# A nanobody against a rubrerythrin diiron-binding domain protein, swap by swap

The target is the rubrerythrin diiron-binding domain-containing protein from unclassified Candidatus Omnitrophota.

Target sequence: MNILDHAMQIEKEGEQIYREFATASPSEELSTVFNWLADAELRHFELFRSMKDQQFPALEESPLLENVVNVFQKIKENKDHNSFKSNKGDVYKRALSIEEKMAAFYNEKAEESDDANKKEIFKKIALEEKRHQHIIENIINLVNNPEIWIKEGKFREILDFYPL

Starting nanobody, with both chains numbered sequentially: QVQLQESGGGLVQAGGSLRLSCAASGRIYIVFYMGWFRQAPGKEREFVAAVEGFMGDTYNADSVKGRFTISRDNAKNTVSLQMNSLKPEDTAVYYCAADLRDSIEEEDFDYWGQGTQVTVSS

In silico complex, binder last:
Amino acid sequence: MNILDHAMQIEKEGEQIYREFATASPSEELSTVFNWLADAELRHFELFRSMKDQQFPALEESPLLENVVNVFQKIKENKDHNSFKSNKGDVYKRALSIEEKMAAFYNEKAEESDDANKKEIFKKIALEEKRHQHIIENIINLVNNPEIWIKEGKFREILDFYPL
Amino acid sequence: QVQLQESGGGLVQAGGSLRLSCAASGRIYIVFYMGWFRQAPGKEREFVAAVEGFMGDTYNADSVKGRFTISRDNAKNTVSLQMNSLKPEDTAVYYCAADLRDSIEEEDFDYWGQGTQVTVSS
Repeated sequence: MNILDHAMQIEKEGEQIYREFATASPSEELSTVFNWLADAELRHFELFRSMKDQQFPALEESPLLENVVNVFQKIKENKDHNSFKSNKGDVYKRALSIEEKMAAFYNEKAEESDDANKKEIFKKIALEEKRHQHIIENIINLVNNPEIWIKEGKFREILDFYPL
Repeated sequence: QVQLQESGGGLVQAGGSLRLSCAASGRIYIVFYMGWFRQAPGKEREFVAAVEGFMGDTYNADSVKGRFTISRDNAKNTVSLQMNSLKPEDTAVYYCAADLRDSIEEEDFDYWGQGTQVTVSS
């Protein structure tokens, strides 16, 4: 299987897994975040499909991190920690593992690529997958320790991984 | 939460081939690994092969390397074990298992099928 077909398969499976997490989510806020993560994976799928057709569209900056931070801020301001009290973050460890594996895969393929355009795209997508990792880590912290999460409010640190 | 059902076991002559299948249902999106273990009469259960549920990396015990191939079909939520060049010492009950802890150690597999008998005659 060539690398673009493999990347498309990985991204499609990632999208589908995030749709499952969204459906199983304990809250509309987390469901929205998981659907945005799914949409991001679908966008990567479409980018790789375009590259198979020798088209190299720019990977436009997504408002994902800013949108997620706004949702997290709303959760903190509502102080509704009881909505998350019965959840276990362990179920989200699968999502974290998926993001770690995708970032590693794309970094590896960037290092192996002699084509400067493909190398740059793989690096940018690997960075986006790392941003997804930080979102998932924040969700795990929220569901495991919602009272501490609401009190400390450190979720804004995910913006530090934005290349602005 | 995850249910596993094996199929494909049976009697086969040494040197022959057999394909086991494991159908998974339930909360499959949280599974890290699916794999196969086997237990011969009077012996401890041992690892045979596993596949990582997302990237598809496979792991094989040394005793079956080159002869057994594990594969997955995420569209059908199935994992298969293709067993070639079978030997009498491969005779065992084969168990499908699912792991929720990013590890292929036997104690980390949380869900198990009922097992399917494979018998290799000499």

Every structure and every verdict on binding here is computed by a structure prediction model; none of it has been measured at the bench.

## CDR1 over Arg94

The first mutant carries Phe32His. Phe32, in the binder's CDR1, lies against the target's Lys93, Arg94 and Ser97. The predicted effect of the swap on binding is strongly detrimental, so Phe32 stays. The model finds no placement for the mutant that it trusts, so there are no new contacts to read. A likely reason is that histidine is smaller and more polar than phenylalanine, and any positive charge it picks up would sit near Lys93 and Arg94.

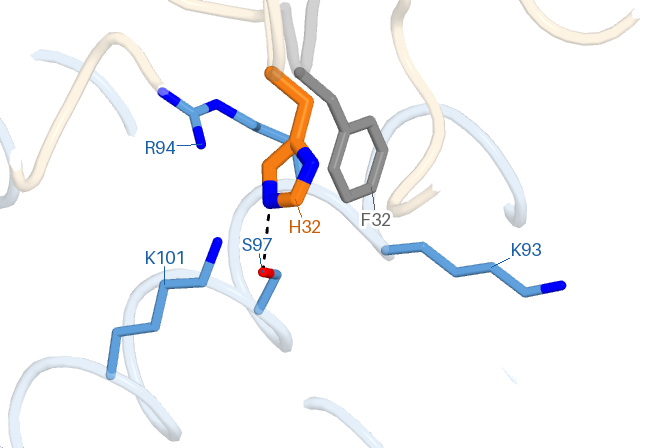
Phe32His in close-up, with the old side chain in gray, the new one in orange and the target's Lys93, Arg94, Ser97 and Lys101 in blue. Dashes in these pictures mark polar contacts in a single prediction; a bond that most other predictions lack is treated as absent in the text.

Next comes Val31Ile, one residue back in CDR1. Val31 hydrogen-bonds to the target's Arg94 through its own backbone. On the matter of this swap, predicted binding suffers badly, and valine is kept. Again the model cannot settle the complex. The contacts don't explain the size of the drop: isoleucine is also greasy, and it has the same backbone to offer.

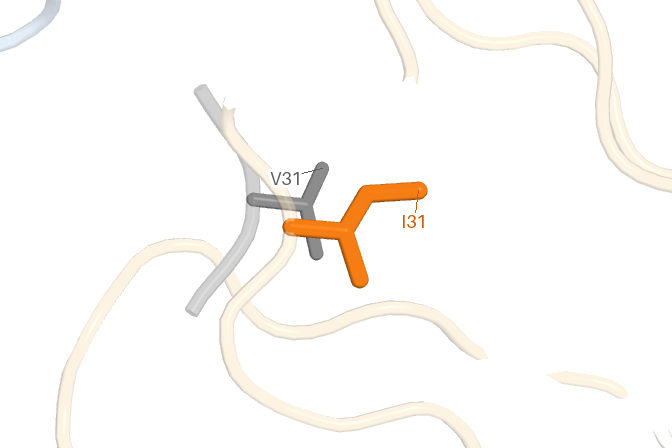
Val31Ile in close-up, where no target residue is near enough to be drawn.

## The CDR2 tip and the CDR3 acid

The next mutant pairs Phe54Leu in CDR2 with Asp102Glu in CDR3. Phe54 nestles among the target's Ile10, Glu13, Ile17, Ile98 and Met102, while Asp102 forms a salt bridge with Lys101. Phe54Leu with Asp102Glu — predicted call: much worse. The starting design remains the best design so far. No reliable arrangement emerges, and the pairing hides which swap matters. Leucine gives up aromatic bulk, and glutamate holds the same charge on a longer arm; either change could plausibly contribute.

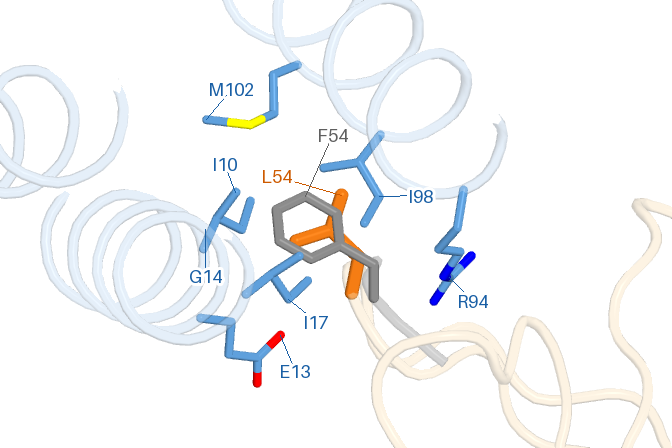
Phe54Leu in close-up, with the target's Ile10, Glu13, Gly14, Ile17, Arg94, Ile98 and Met102.

## Neighbors along CDR1

Val31Asn returns to the residue whose backbone hydrogen-bonds to the target's Arg94. The predicted effect of the swap on binding is severely unfavorable, and Val31 stays. The model offers no dependable pose. Asparagine is polar where valine is greasy, but isoleucine, which is greasy too, fared just as badly here. Polarity alone therefore cannot be the explanation, and the contacts supply no other.

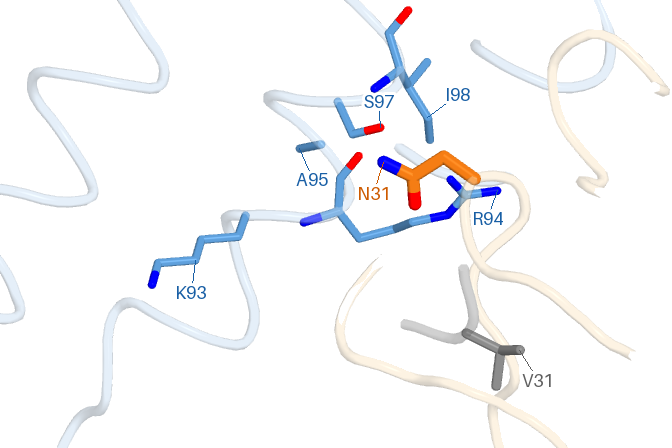
Val31Asn in close-up, laid onto the earlier design's pose, with the target's Lys93, Arg94, Ala95, Ser97 and Ile98.

Ile30Leu changes the residue next door. Ile30 only grazes the target's Val91 and Arg94. On the matter of this swap, predicted binding improves, and Leu30 is carried forward. The new side chain rests against Phe21 and Val91 of the target. Leucine is the same size as isoleucine but branches differently, which probably lets it meet these hydrophobic neighbors more fully.

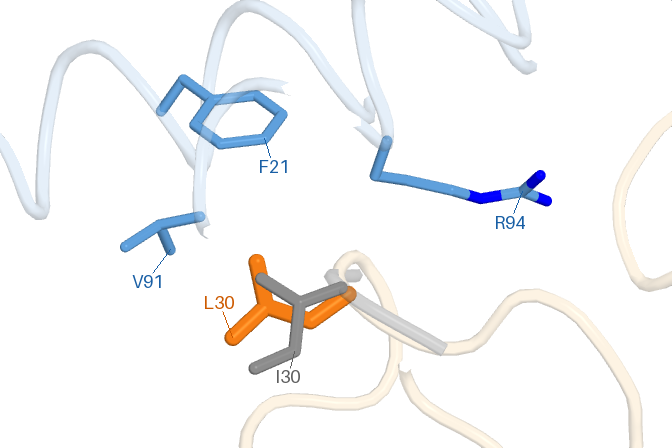
Ile30Leu in close-up, with the target's Phe21, Val91 and Arg94.

## Positions 32 and 54

Phe32Tyr and Phe54Leu arrive together. In the best design so far, Phe32 lies against the target's Arg94 and Ser97, and Phe54 touches Ile10, Glu13, Ile17, Ile98 and Met102. Phe32Tyr with Phe54Leu — predicted call: better. Both are carried forward.

Tyr32 keeps its neighbors and adds a side-chain hydrogen bond to the backbone of Arg94. Leu54 keeps all of its predecessor's contacts except Ile17. Elsewhere on the binder, Leu30 trades Phe21 for Asp90, Glu52 now forms a salt bridge with Lys101 rather than lying against it, and the backbone of Met55 hydrogen-bonds to His6. Tyrosine's hydroxyl, which phenylalanine lacks, likely helps, but the gain cannot be divided between the two swaps.

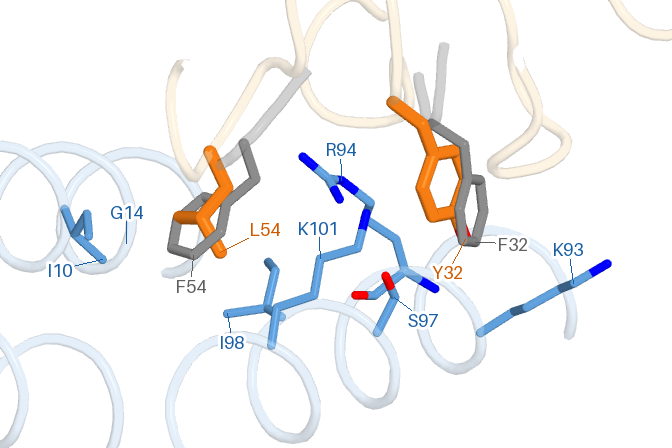
Phe32Tyr and Phe54Leu in close-up, with the target's Ile10, Gly14, Lys93, Arg94, Ser97, Ile98 and Lys101.

The following mutant combines Tyr32Gln with Asp102Tyr. Tyr32 has the contacts just described; Asp102 hydrogen-bonds to the target's Ser97 and forms a salt bridge with Lys101. The predicted effect of the pair on binding is heavily detrimental, and neither swap is kept. The complex is left without a trustworthy pose. Glutamine can still hydrogen-bond but has no ring, and tyrosine at 102 has no negative charge for Lys101. Either loss may be to blame.

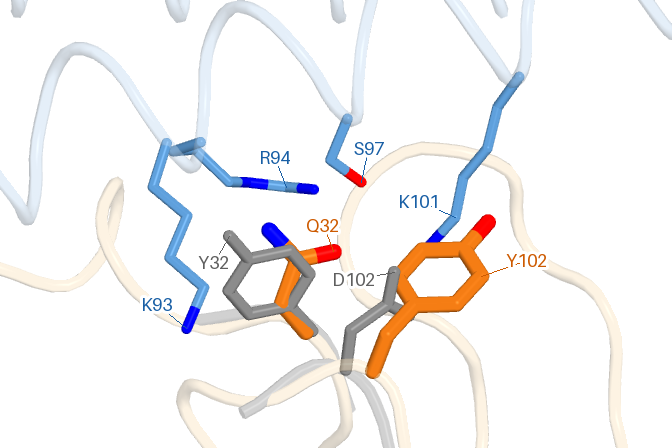
Tyr32Gln and Asp102Tyr in close-up, laid onto the earlier design's pose, with the target's Lys93, Arg94, Ser97 and Lys101.

Val31Ile reappears, now joined by Leu54Pro. Val31 still makes its backbone hydrogen bond to Arg94, and Leu54 sits among the target's Ile10, Glu13, Ile98 and Met102. On the matter of this pair, predicted binding suffers greatly, and the best design so far is unchanged. The model commits to no pose. Val31Ile alone did as badly in the starting design, so proline's share is unknown, though its rigid ring is a poor stand-in for leucine's flexible side chain.

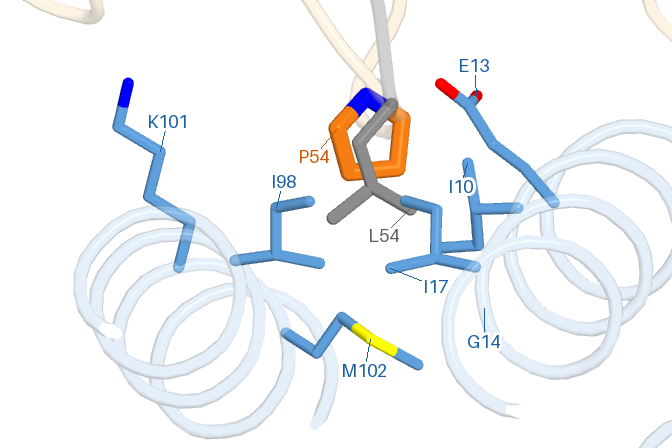
Leu54Pro in close-up, with the target's Ile10, Glu13, Gly14, Ile17, Ile98, Lys101 and Met102.

## Charges facing Asp90 and Lys101

Arg27Lys and Glu52Tyr come as a pair. Arg27, in CDR1, forms a salt bridge with the target's Asp90, and Glu52, in CDR2, forms one with Lys101. Arg27Lys with Glu52Tyr — predicted call: much worse. Arg27 and Glu52 both stay. With no pose to rely on, the cause has to be inferred. Lysine preserves the positive charge, whereas tyrosine removes the negative one, so the change at 52 is the likelier culprit, though nothing isolates it.

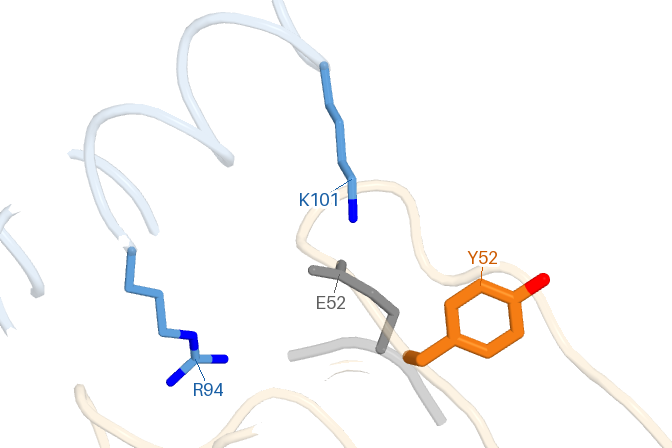
Glu52Tyr in close-up, with the target's Arg94 and Lys101.

Tyr32Ala and Asp102Asn are introduced together. Tyr32 touches Arg94 and Ser97 and hydrogen-bonds to Arg94's backbone; Asp102 engages Ser97 and Lys101. The predicted effect of the pair on binding is sharply unfavorable, and both original residues remain. The interface cannot be placed with any certainty. Alanine removes the ring and hydroxyl at once, and asparagine is close to aspartate in size but uncharged. Both losses are plausible causes, and they cannot be separated.

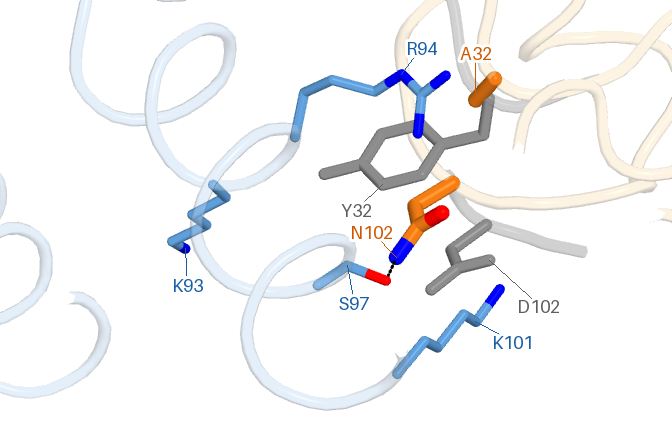
Tyr32Ala and Asp102Asn in close-up, with the target's Lys93, Arg94, Ser97 and Lys101.

Asp102Glu now stands alone, at the residue that hydrogen-bonds to the target's Ser97 and forms a salt bridge with Lys101. On the matter of this swap, predicted binding suffers, plainly but not drastically, and Asp102 is retained. Glu102 keeps both contacts. What disappears is Tyr32's hydrogen bond to the backbone of Arg94. The longer acid may be upsetting its surroundings even though its charge is right.

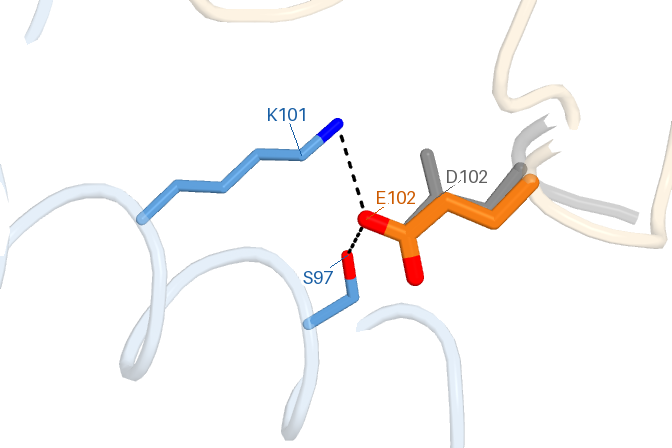
Asp102Glu in close-up, with the target's Ser97 and Lys101.

Glu52Asp makes the opposite change in length at the CDR2 acid, which forms a salt bridge with the target's Lys101. Glu52Asp — predicted call: better. Asp52 joins the best design so far. The salt bridge persists, and the one listed change is a loss: Leu54 no longer touches Met102. The contacts therefore don't account for the gain. Perhaps the shorter side chain, having less freedom to give up, holds its charge in place more easily.

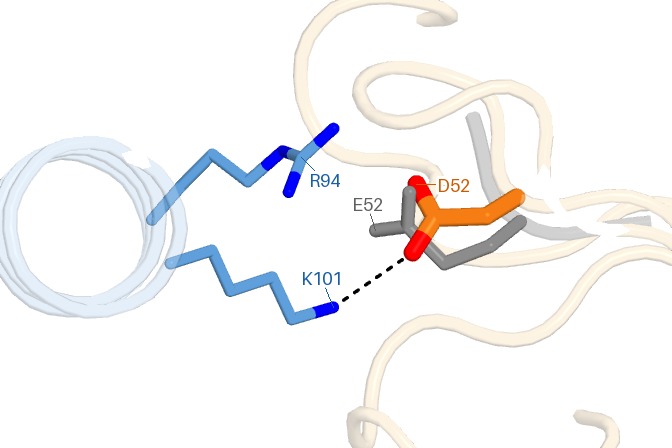
Glu52Asp in close-up, with the target's Arg94 and Lys101.

## The outer side of CDR1

Leu30Asp is coupled with Asp102Met. Leu30 leans on the target's Asp90 and Val91, and Asp102 has its usual partners, Ser97 and Lys101. The predicted effect of the pair on binding is profoundly detrimental, and neither is adopted. No credible pose results. Aspartate at 30 would bring a negative charge toward Asp90, while methionine at 102 leaves Lys101 without its acid. Both are reasonable suspects, and neither is tested separately.

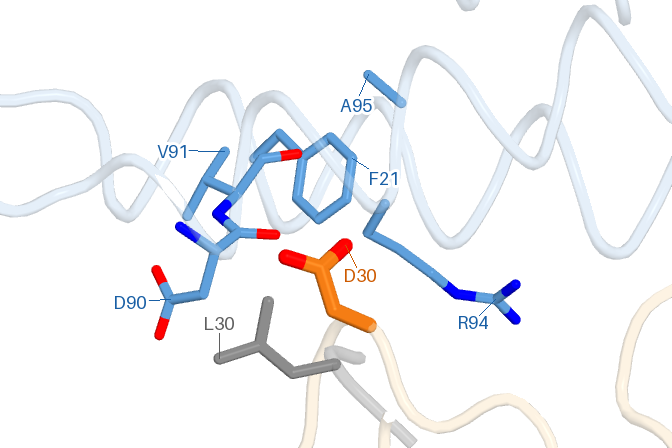
Leu30Asp in close-up, laid onto the earlier design's pose, with the target's Phe21, Asp90, Val91, Arg94 and Ala95.

The next mutant joins Tyr29Lys in CDR1 to Gly53Ile in CDR2. Tyr29 rests on the target's Glu20 and Phe21, and Gly53 comes only marginally near Glu13. On the matter of this pair, predicted binding improves, and both swaps are carried forward.

Lys29 forms a salt bridge with Glu13 and lies along Gln16, Ile17 and Glu20. Ile53 is still at the fringe of Glu13. Leu30 regains Phe21, and Arg27 no longer sits close to the like-charged Lys88. A positive side chain suits this acidic patch, which makes Lys29 the more visible contributor, but the pair is not separated.

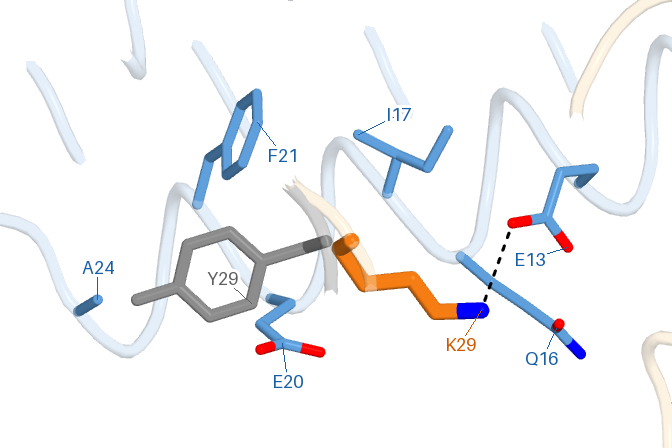
Tyr29Lys in close-up, with the target's Glu13, Gln16, Ile17, Glu20, Phe21 and Ala24.

## The CDR2 tip over Ile10 and Glu13

Leu54Phe restores the starting residue at a position where leucine touches the target's Ile10, Glu13 and Ile98. Leu54Phe — predicted call: worse. Leu54 stays. Phe54 actually gains neighbors, adding Gly14, Ile17 and Met102. Around it, though, Asn74 loses its hydrogen bond to Glu13, Lys29 leaves Gln16, and Arg27 is back near Lys88. Lys29's backbone does gain a hydrogen bond to Arg94, and Leu30 now touches Arg94. The bulkier ring probably makes its own contacts at its neighbors' expense.

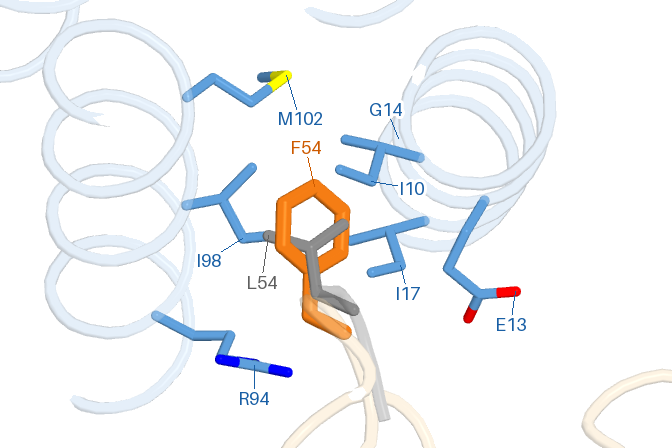
Leu54Phe in close-up, with the target's Ile10, Glu13, Gly14, Ile17, Arg94, Ile98 and Met102.

Lys29Tyr is then added to Leu54Phe. Lys29 holds the salt bridge with the target's Glu13 and touches Gln16, Ile17 and Glu20; Leu54 is as before. The predicted effect of the pair on binding is unfavorable, and both residues stay. Tyr29 reaches only Phe21, and Phe54 has the same wide set of contacts as in the single mutant. Arg27 again nears Lys88, and Leu30 loses Phe21. Losing the charge opposite Glu13 may hurt, but Leu54Phe alone is already predicted to be worse.

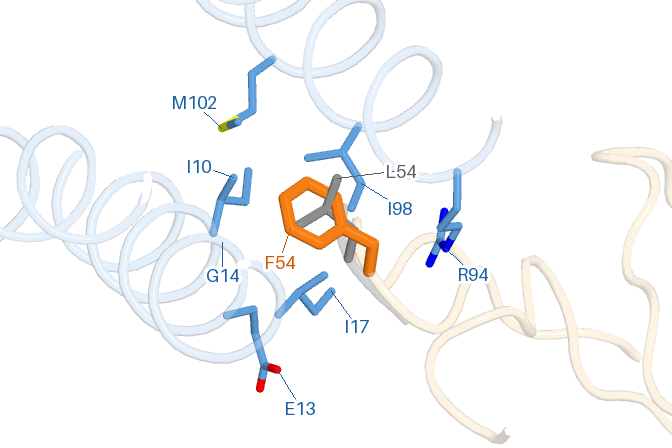
Leu54Phe in close-up from the mutant that also carries Lys29Tyr, with the target's Ile10, Glu13, Gly14, Ile17, Arg94, Ile98 and Met102.

Ile53Arg also comes with Leu54Phe. Ile53 skirts the target's Glu13, and Leu54 touches Ile10, Glu13 and Ile98. On the matter of this pair, predicted binding suffers severely, and the best design so far stands. The model has no pose it can vouch for. Leu54Phe alone costs less, so Arg53 appears to add harm, at least beside Phe54. One possibility is that it crowds a second positive charge in beside Lys29, which already pairs with Glu13.

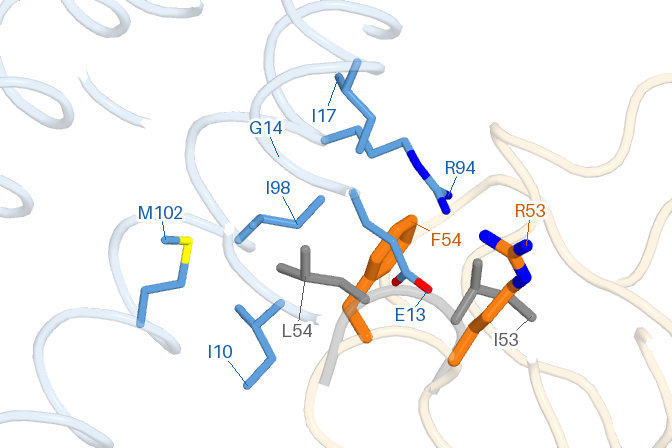
Leu54Phe and Ile53Arg in close-up, with the target's Ile10, Glu13, Gly14, Ile17, Arg94, Ile98 and Met102.

## The final design

The overall best is the mutant that brought in Tyr29Lys and Gly53Ile, on top of Ile30Leu, Phe32Tyr, Phe54Leu and Glu52Asp. It is predicted to bind far better than the starting nanobody.

Final design: QVQLQESGGGLVQAGGSLRLSCAASGRIKLVYYMGWFRQAPGKEREFVAAVDILMGDTYNADSVKGRFTISRDNAKNTVSLQMNSLKPEDTAVYYCAADLRDSIEEEDFDYWGQGTQVTVSS

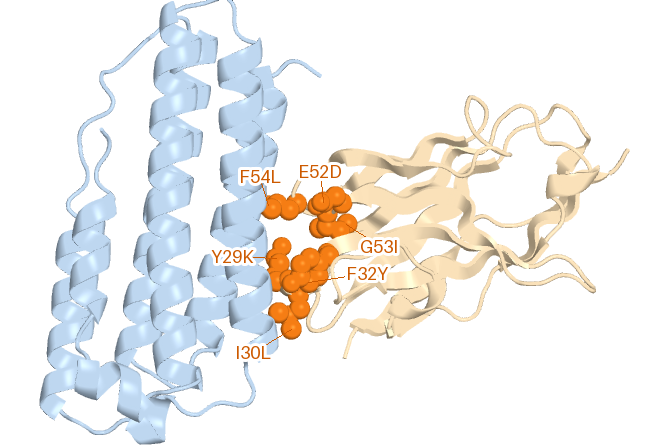
The whole final complex, with the target in pale blue, the binder in pale orange and the side chains that differ from the start as orange spheres.

## What this target wants from a binder

The predictions favor a CDR1 that works as a unit. Position 32 wants a large aromatic ring, preferably tyrosine, against Arg94 and Ser97; histidine fails alone, and glutamine and alanine fail in pairs. Position 31 is best left as valine, for reasons the contacts do not reveal. Position 30 favors leucine beside Phe21 and Val91. Lysine at 29 suits Glu13, although its benefit was never separated from that of Ile53.

Lys101 calls for acids at both 52 and 102, and aspartate is preferred to glutamate at each. Uncharged replacements appear only in failing pairs, so the case against them is strong but not isolated. Arg27, opposite Asp90, is worth keeping, though lysine there was never tried alone.

At position 54, leucine is favored over phenylalanine in the final setting, even though the aromatic ring touches more of the target. Proline looks risky, as does arginine at 53 next to Phe54. Met55 and Asn74 also contribute contacts, but no swap tests them. Above all, the predictions advise against judging a swap by its contact list alone: the partners of neighboring residues matter too.